# A nanobody against a HigB family toxin

A lysine, with its long, greasy stem and charged tip, sits beside an arginine on a strand of the target, a type II toxin-antitoxin HigB family toxin from Truepera. What should a nanobody offer such a surface?

Target sequence, possibly one domain of the protein: MNVVAPRTLRAFWEKHPHAETPLRDWLKLMQGSSFTNFSKLREVFPSADYVAAQELSIFNIGGNKYRLVTFIRYTSQTVFIKRVMTHAEYTRWNAQRRP

Starting nanobody: QVQLVESGGGSVQAGGSLRLSCAASGSDGPFFAMGWFRQAPGKEREGVAALEVFGGPPYYADSVKGRFTVSLDNAKNTVYLQMNSLKPEDTALYYCAALDVDTGGALDPENYDYWGQGTQVTVSA

A model of the two together, with the target as the first chain:
């Protein structure tokens, strides 16, 4: 799949050095894969969450230390990186999400 | 192609209120953030207020805190700016903007990807 804005991953691991290896591993696996829908994606990423309201796919990175928020357009095989967070940042963000 | 269309600008006396709207269309999925920026004649464009599309606390310039409220209707892809207790120094061309990816600096105009044409707000003494 084509991954858009991979520079966002670099910006994050420059601040969080332990995130580099797991984010690079995620990027390599995503670029080398082709998924037709979220169900097929979960066969490779079983801990991934889907947010139906905004069609977001959220990945657990480095065990449970980081969260990667994406939008995936399956018709064009494109993954748009939206945000990378620590687990603590994600918990606060998710508690404050709009209805 | 992304289009941002502002509305709701106009002229008002000091102490008055205005509500700006910005409708977005043509994007590939949701934006990360939407915000309001302003530019007075002879000044640089500055951030006024912004929201992350998925949630989180809003961002405000110190000069507008407590007077302005930014809100978002996700179903309509529309961001609003409620401007209360308006002052002559709030006179500016107000722009809607959209940010596709979190690059930090939600009130930094250099980070925003898409821009509207602007709507004029004029506050008389």
């Amino acid at each position: 799949m084509n991954v858009v804005a991979p520079r966002t991953l670099r910006a994050f691991w420059e601040k969080h050095p332990h995130a580099e290896t797991p984010l690079r591993d995620w990027l390599k696996l995503m670029q080398g894969s082709s998924f037709t829908n979220f169900s097929k994606l979960r066969e490779v990423f079983p801990s991934a969450d889907y947010v139906a309201a905004q069609e977001l796919s959220i990945f657990n990175i480095g065990g449970n230390k980081y969260r990667l928020v994406t939008f995936i357009r399956y018709t064009s095989q494109t993954v748009f990186i939206k945000r990378v967070m620590t687990h603590a940042e994600y918990t606060r963000w998710n508690a404050q999400r709009r209805p | 192609q992304v289009q941002l269309v502002e509305s709701g600008g106009g002229s008002v006396q000091a102490g008055g209120s205005l509500r700006l709207s910005c409708a977005a269309s043509g994007s590939d999925g949701p934006f990360f953030a939407m915000g309001w920026f302003r530019q007075a004649p002879g000044k640089e464009r500055e951030g006024v207020a912004a929201l992350e599309v998925f949630g989180g606390p809003p961002y405000y310039a110190d000069s507008v805190k407590g007077r302005f409220t930014v809100s978002l209707d996700n179903a309509k892809n529309t961001v609003y700016l409620q401007m209360n207790s308006l002052k002559p120094e709030d006179t500016a061309l107000y722009y809607c903007a959209a940010l596709d990816v979190d690059t930090g600096g939600a009130l930094d105009p250099e980070n925003y990807d898409y821009w509207g044409q602007g709507t004029q707000v004029t506050v008389s003494a």

Nothing here is measured: both the structures and the binding outcomes are computed. Residues are numbered sequentially along each chain, rather than by an antibody scheme. Each step makes one change to the working design, the best nanobody so far. At the outset, that design has no reliably predicted placement on the target.

## Step 1: G55->K

Q: What happens when G55, in the nanobody's CDR2 loop, becomes lysine?

A: The variant ranks worse and is set aside. Neither version docks convincingly, so contacts cannot tell us why.

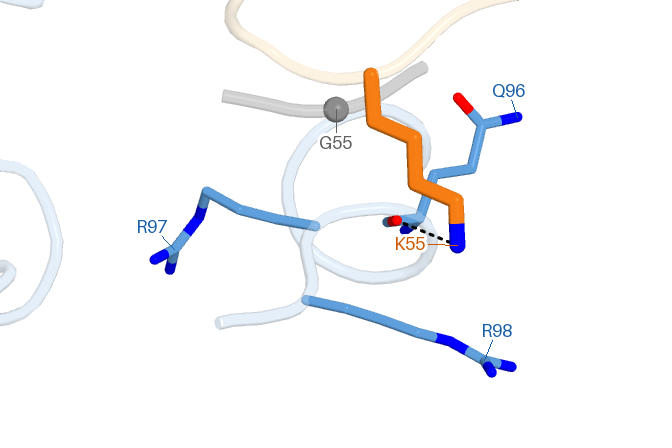
G55->K near target Q96, R97 and R98, with the old side chain gray, the new one orange and target residues blue. Dashes in these pictures mark polar contacts in a single prediction; the description keeps to bonds found in a majority of the models.

## Step 2: F54->K

Q: How does lysine fare next door, replacing the aromatic F54?

A: It is predicted to bind more weakly, so F54 stays. The placement remains too uncertain to support an explanation.

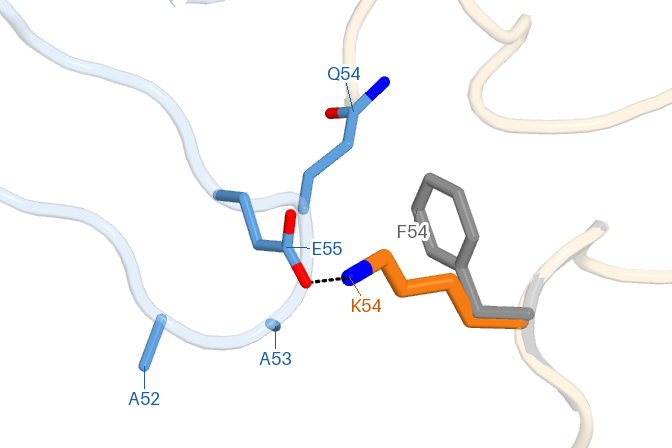
F54->K near target A52, A53, Q54 and E55, with the old binder laid onto the new pose.

## Step 3: S27->G

Q: What if CDR1 trades S27 for a flexible glycine?

A: The ranking is about the same, and serine is retained. There is still no dependable pose to interpret.

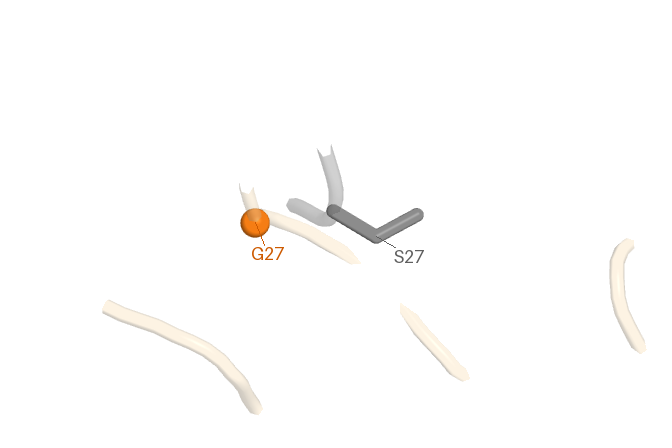
S27->G, with no target residue close enough to draw.

## Step 4: V101->L

Q: Does a longer hydrophobic side chain suit position 101 in CDR3?

A: Leucine ranks worse and is dropped. With both poses unresolved, the cause is unknown.

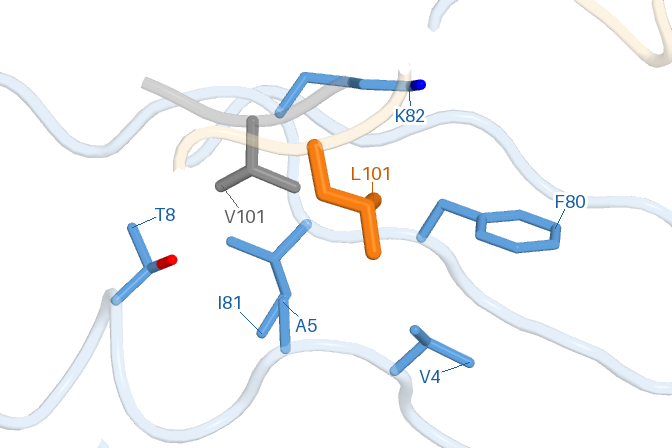
V101->L near target A5, T8, I81 and K82.

## Step 5: F32->W

Q: What comes of enlarging the ring of F32 in CDR1?

A: Tryptophan is predicted to bind better and enters the working design. A credible pose now appears, with W32 resting against target K82, R83 and W93. Its broad ring plausibly suits both the long stems of the basic residues and the target's own tryptophan.

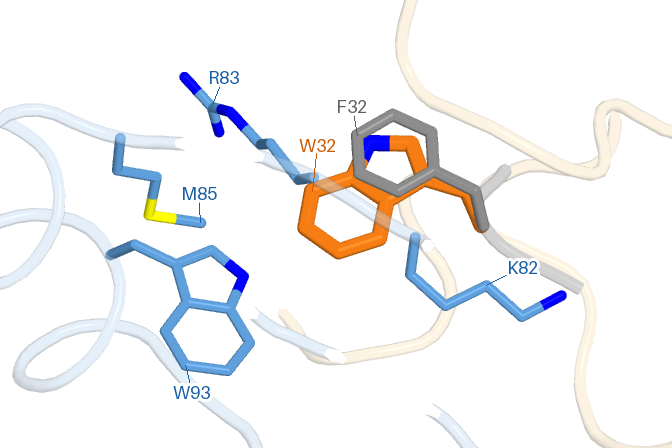
F32->W with target K82, R83, M85 and W93.

## Step 6: P30->Y

Q: And if nearby P30 becomes a large aromatic residue?

A: The variant ranks far worse, and proline stays. P30 lies against target F71 while its backbone hydrogen-bonds to target K82; with tyrosine, the pose becomes unreliable. Proline's compact, rigid ring may shape the loop for those contacts.

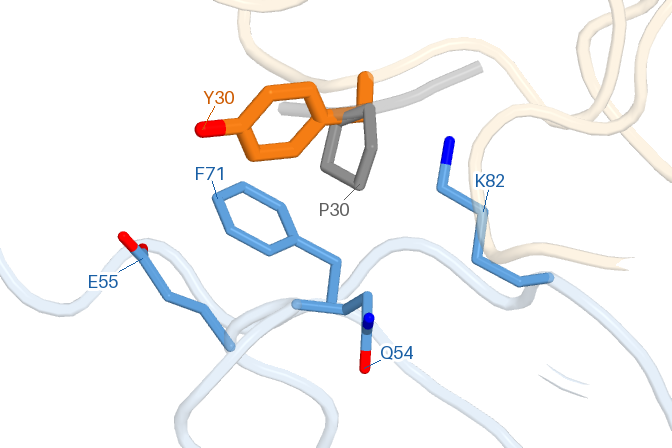
P30->Y with target Q54, E55, F71 and K82.

## Step 7: D102->Y

Q: What does replacing the acidic D102 of CDR3 with tyrosine do?

A: The design is predicted to bind more tightly, and Y102 is carried forward. Both residues touch target R83 and form a backbone-to-backbone hydrogen bond with target K82, but the aspartate's salt bridge to R83 is gone. Elsewhere, nanobody E52 gains a hydrogen bond to target W93, while nanobody G56 loses its backbone bond to target Q96. A ring against the arginine may be worth more here than an opposite charge.

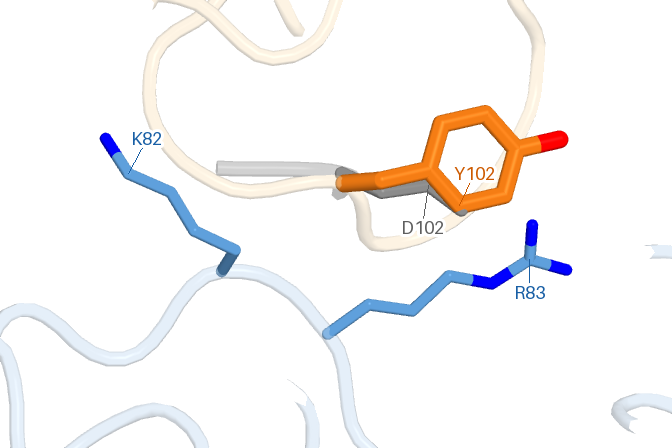
D102->Y with target K82 and R83.

## Step 8: G56->S

Q: How does a small polar side chain fare at G56 in CDR2?

A: Serine ranks worse, so glycine remains. G56 grazes target Q96 and R97, whereas S56 grazes only Q96. Nanobody F54 gains contact with target W93, but nanobody E52 loses its hydrogen bond to that residue, which may account for the decline.

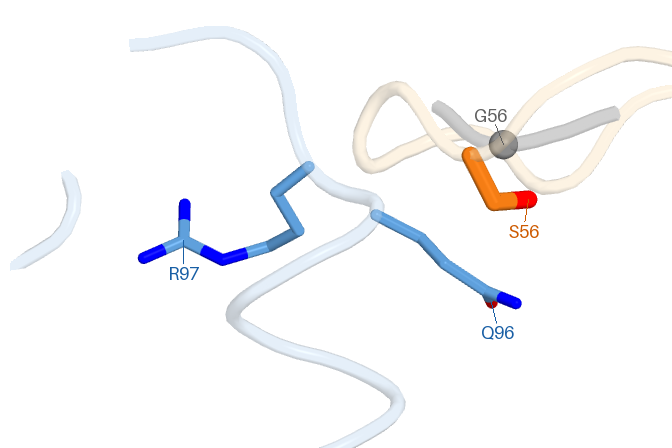
G56->S with target Q96 and R97.

## Step 9: V101->D

Q: What if V101 of CDR3 takes a negative charge?

A: Predicted binding is better, and D101 joins the working design. Valine rests against target T8 and K82. Aspartate keeps the K82 contact, reaches target A5, hydrogen-bonds to T8 and forms a salt bridge with target R7. Farther off, nanobody W32 meets target V69, nanobody E52 pairs with target R83, and nanobody F54 bonds backbone to backbone with target R98. The polar partners R7 and T8 probably favor an acid over valine or the earlier leucine.

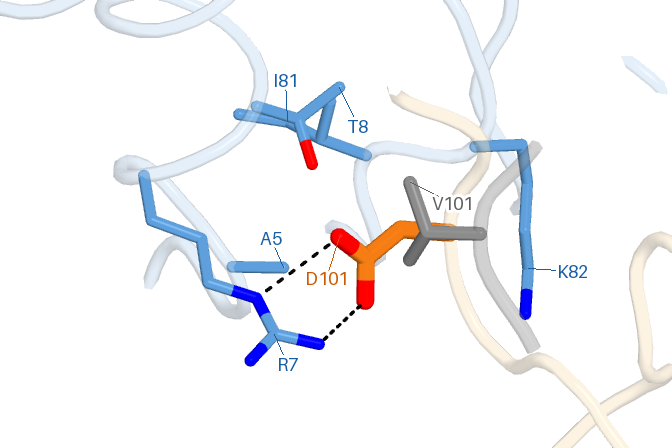
V101->D with target A5, R7, T8 and K82.

## Step 10: F54->L

Q: What happens when F54 in CDR2 loses its ring but stays hydrophobic?

A: Leucine is predicted to bind more weakly and is not kept. It touches target Q54, L56 and W93 just as phenylalanine does and retains the backbone bond to target R98; nanobody D28 even gains contact with target R73. These contacts do not explain the result, though the failure of both lysine and leucine to match phenylalanine suggests a preference for the ring.

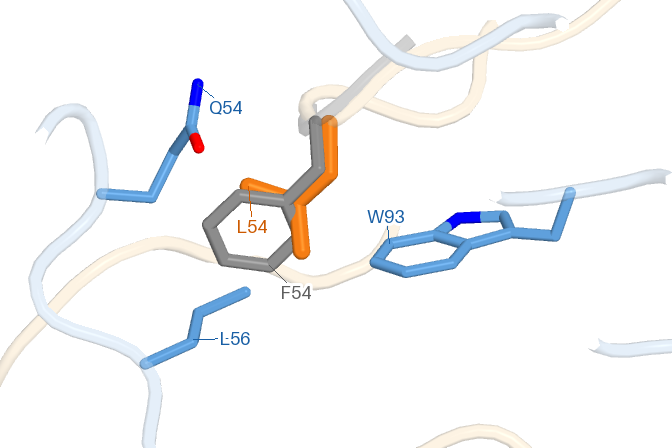
F54->L with target Q54, L56 and W93.

## Step 11: P30->L

Q: How does an aliphatic side chain compare with P30 in CDR1?

A: Leucine ranks far worse and is discarded. Proline's contact with target F71 and backbone bond to target K82 give way to an uncertain pose. As with tyrosine, extra bulk or lost rigidity may be responsible.

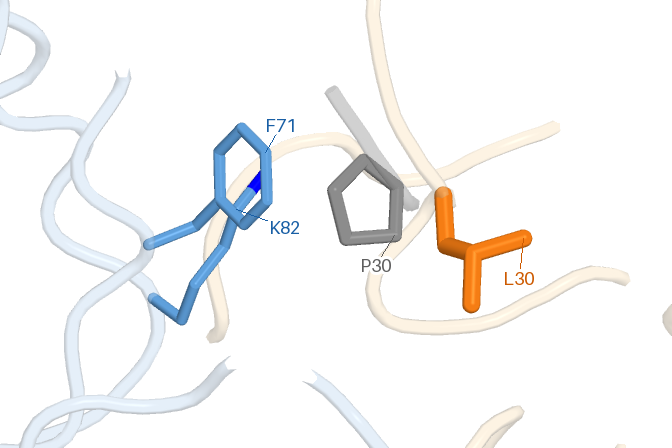
P30->L with target F71 and K82, the variant laid onto the earlier design's pose.

## Step 12: D28->L

Q: D28 of CDR1 lies against target F80, so what does leucine do there?

A: Predicted binding is far worse, and aspartate stays. The variant has no trustworthy placement. Despite the aromatic neighbor, this position may need a polar residue, perhaps because target R73 is also close.

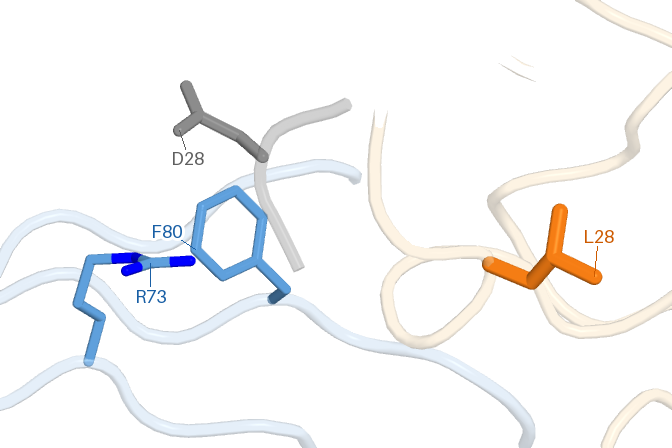
D28->L with target R73 and F80, the variant laid onto the earlier design's pose.

## Step 13: L99->R

Q: What follows when L99 in CDR3 becomes arginine?

A: The variant ranks far better and becomes the working design. Neither residue touches the target consistently. Nanobody D101 gains packing against target T8, while the W32–V69, E52–R83 and F54–R98 pairings (nanobody first) disappear. The contacts do not explain so large a gain; an indirect effect on the shape of CDR3 is one possibility.

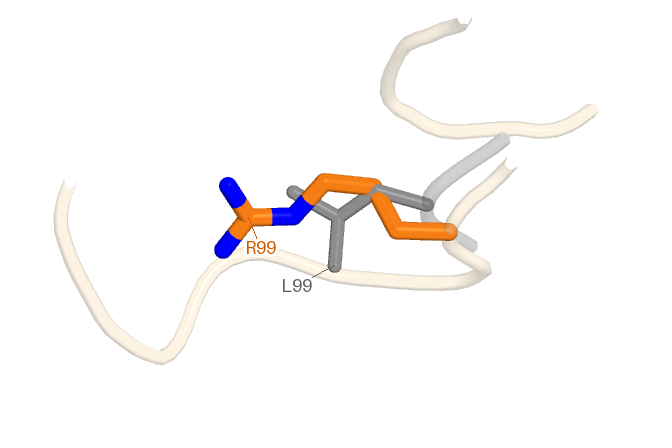
L99->R, with no target residue close enough to draw.

## Step 14: P30->M

Q: What about a flexible, unbranched methionine in place of P30?

A: It is predicted to bind far more weakly, so proline remains. M30 still touches target F71, but the backbone bond to target K82 is lost, as is nanobody D101's contact with target A5. Together with tyrosine and leucine, this suggests that proline supplies a loop geometry that hydrophobic contact alone cannot replace.

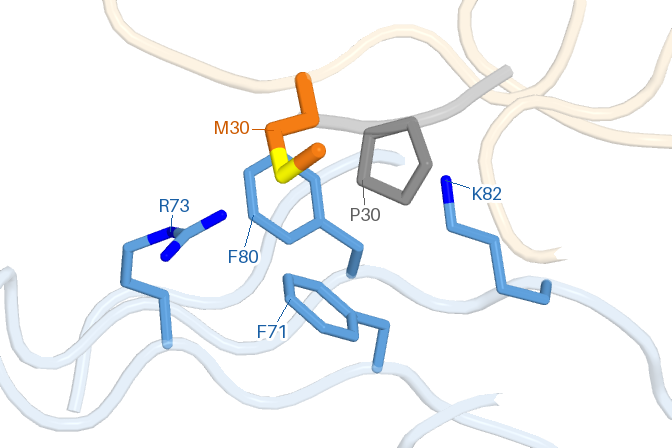
P30->M with target F71, R73, F80 and K82.

## Step 15: G29->D

Q: G29 of CDR1 brushes target R73 and F80; how does an acid fare there?

A: Aspartate ranks far worse and is left behind. The model can no longer place the nanobody with confidence. The loop may lack room for a side chain, or need a backbone bend that glycine adopts easily.

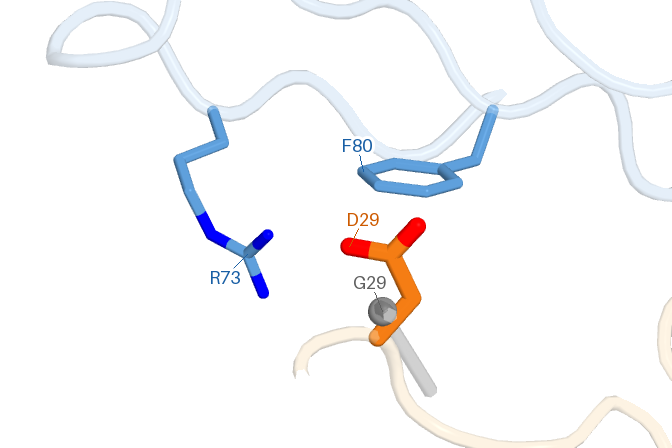
G29->D with target R73 and F80, the variant laid onto the earlier design's pose.

## Step 16: Y102->E

Q: What if Y102 in CDR3 becomes glutamate, beside target R83?

A: The variant is predicted to bind far worse, and tyrosine stays. E102 keeps the backbone bond to target K82 and the contact with R83, but forms no salt bridge. Nanobody F54 and G56 gain backbone bonds to target R98 and Q96 respectively, and nanobody T103 meets target T8. Meanwhile, the E52–W93, P57–Q96 and D101–A5 contacts (nanobody first) are lost. Tyrosine outranks both acids, which points to its ring as the useful feature.

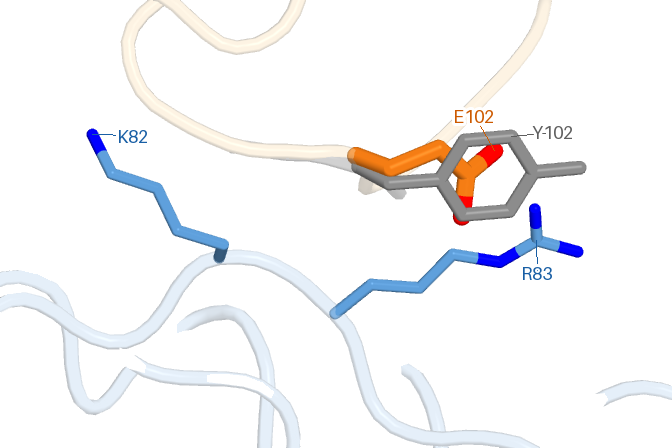
Y102->E with target K82 and R83.

## Step 17: D28->Q

Q: What happens when D28 in CDR1 loses its charge but stays polar?

A: Predicted binding is essentially unchanged, and D28 is retained. Aspartate's salt bridge to target R73 and contact with target F80 are replaced by a hydrogen bond from the Q28 backbone to R73. Set beside the leucine result, this suggests that polarity matters more than charge.

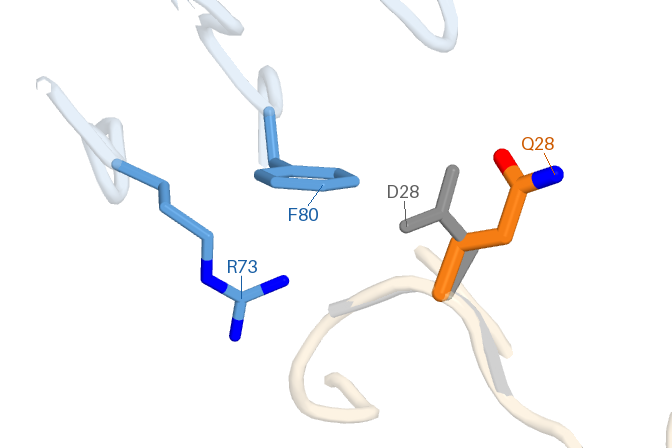
D28->Q with target R73 and F80.

## The resulting design

The best design overall is the one from step 13, carrying F32->W/L99->R/V101->D/D102->Y. It ranks far better than the start, and its interface is predicted with confidence.

Final nanobody: QVQLVESGGGSVQAGGSLRLSCAASGSDGPFWAMGWFRQAPGKEREGVAALEVFGGPPYYADSVKGRFTVSLDNAKNTVYLQMNSLKPEDTALYYCAARDDYTGGALDPENYDYWGQGTQVTVSA

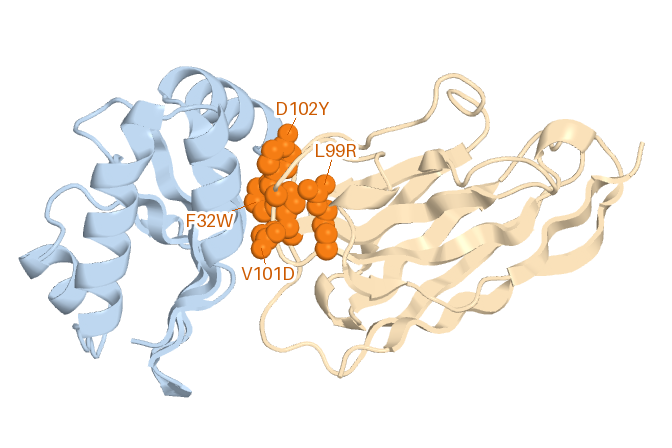
The whole final complex, with the target pale blue, the nanobody pale orange and side chains that differ from the start as orange spheres.

## What this target wants

The predictions favor a binder organized around target K82. Nanobody P30, D100 and Y102 hydrogen-bond to it through their backbones, while W32, F54 and D101 lie against it. Aromatic side chains suit the surrounding surface: tryptophan at 32 against target R83 and W93, tyrosine at 102 against R83, and phenylalanine at 54 against target Q54 and L56.

An acid is favored at nanobody position 101, facing target R7 and T8, and a polar residue at 28, beside target R73. Arginine is strongly preferred to leucine at 99, despite making no lasting target contact. Nanobody E52, P57, T103 and D113 complete the modelled interface with target W93, Q96, A11 and R7 respectively, though none is tested by substitution.

The predictions argue for preserving nanobody G29, P30 and G56, and against leucine at 28, lysine or leucine at 54, and acids at 29 or 102. A nearby target arginine is not reason enough to add a negative charge.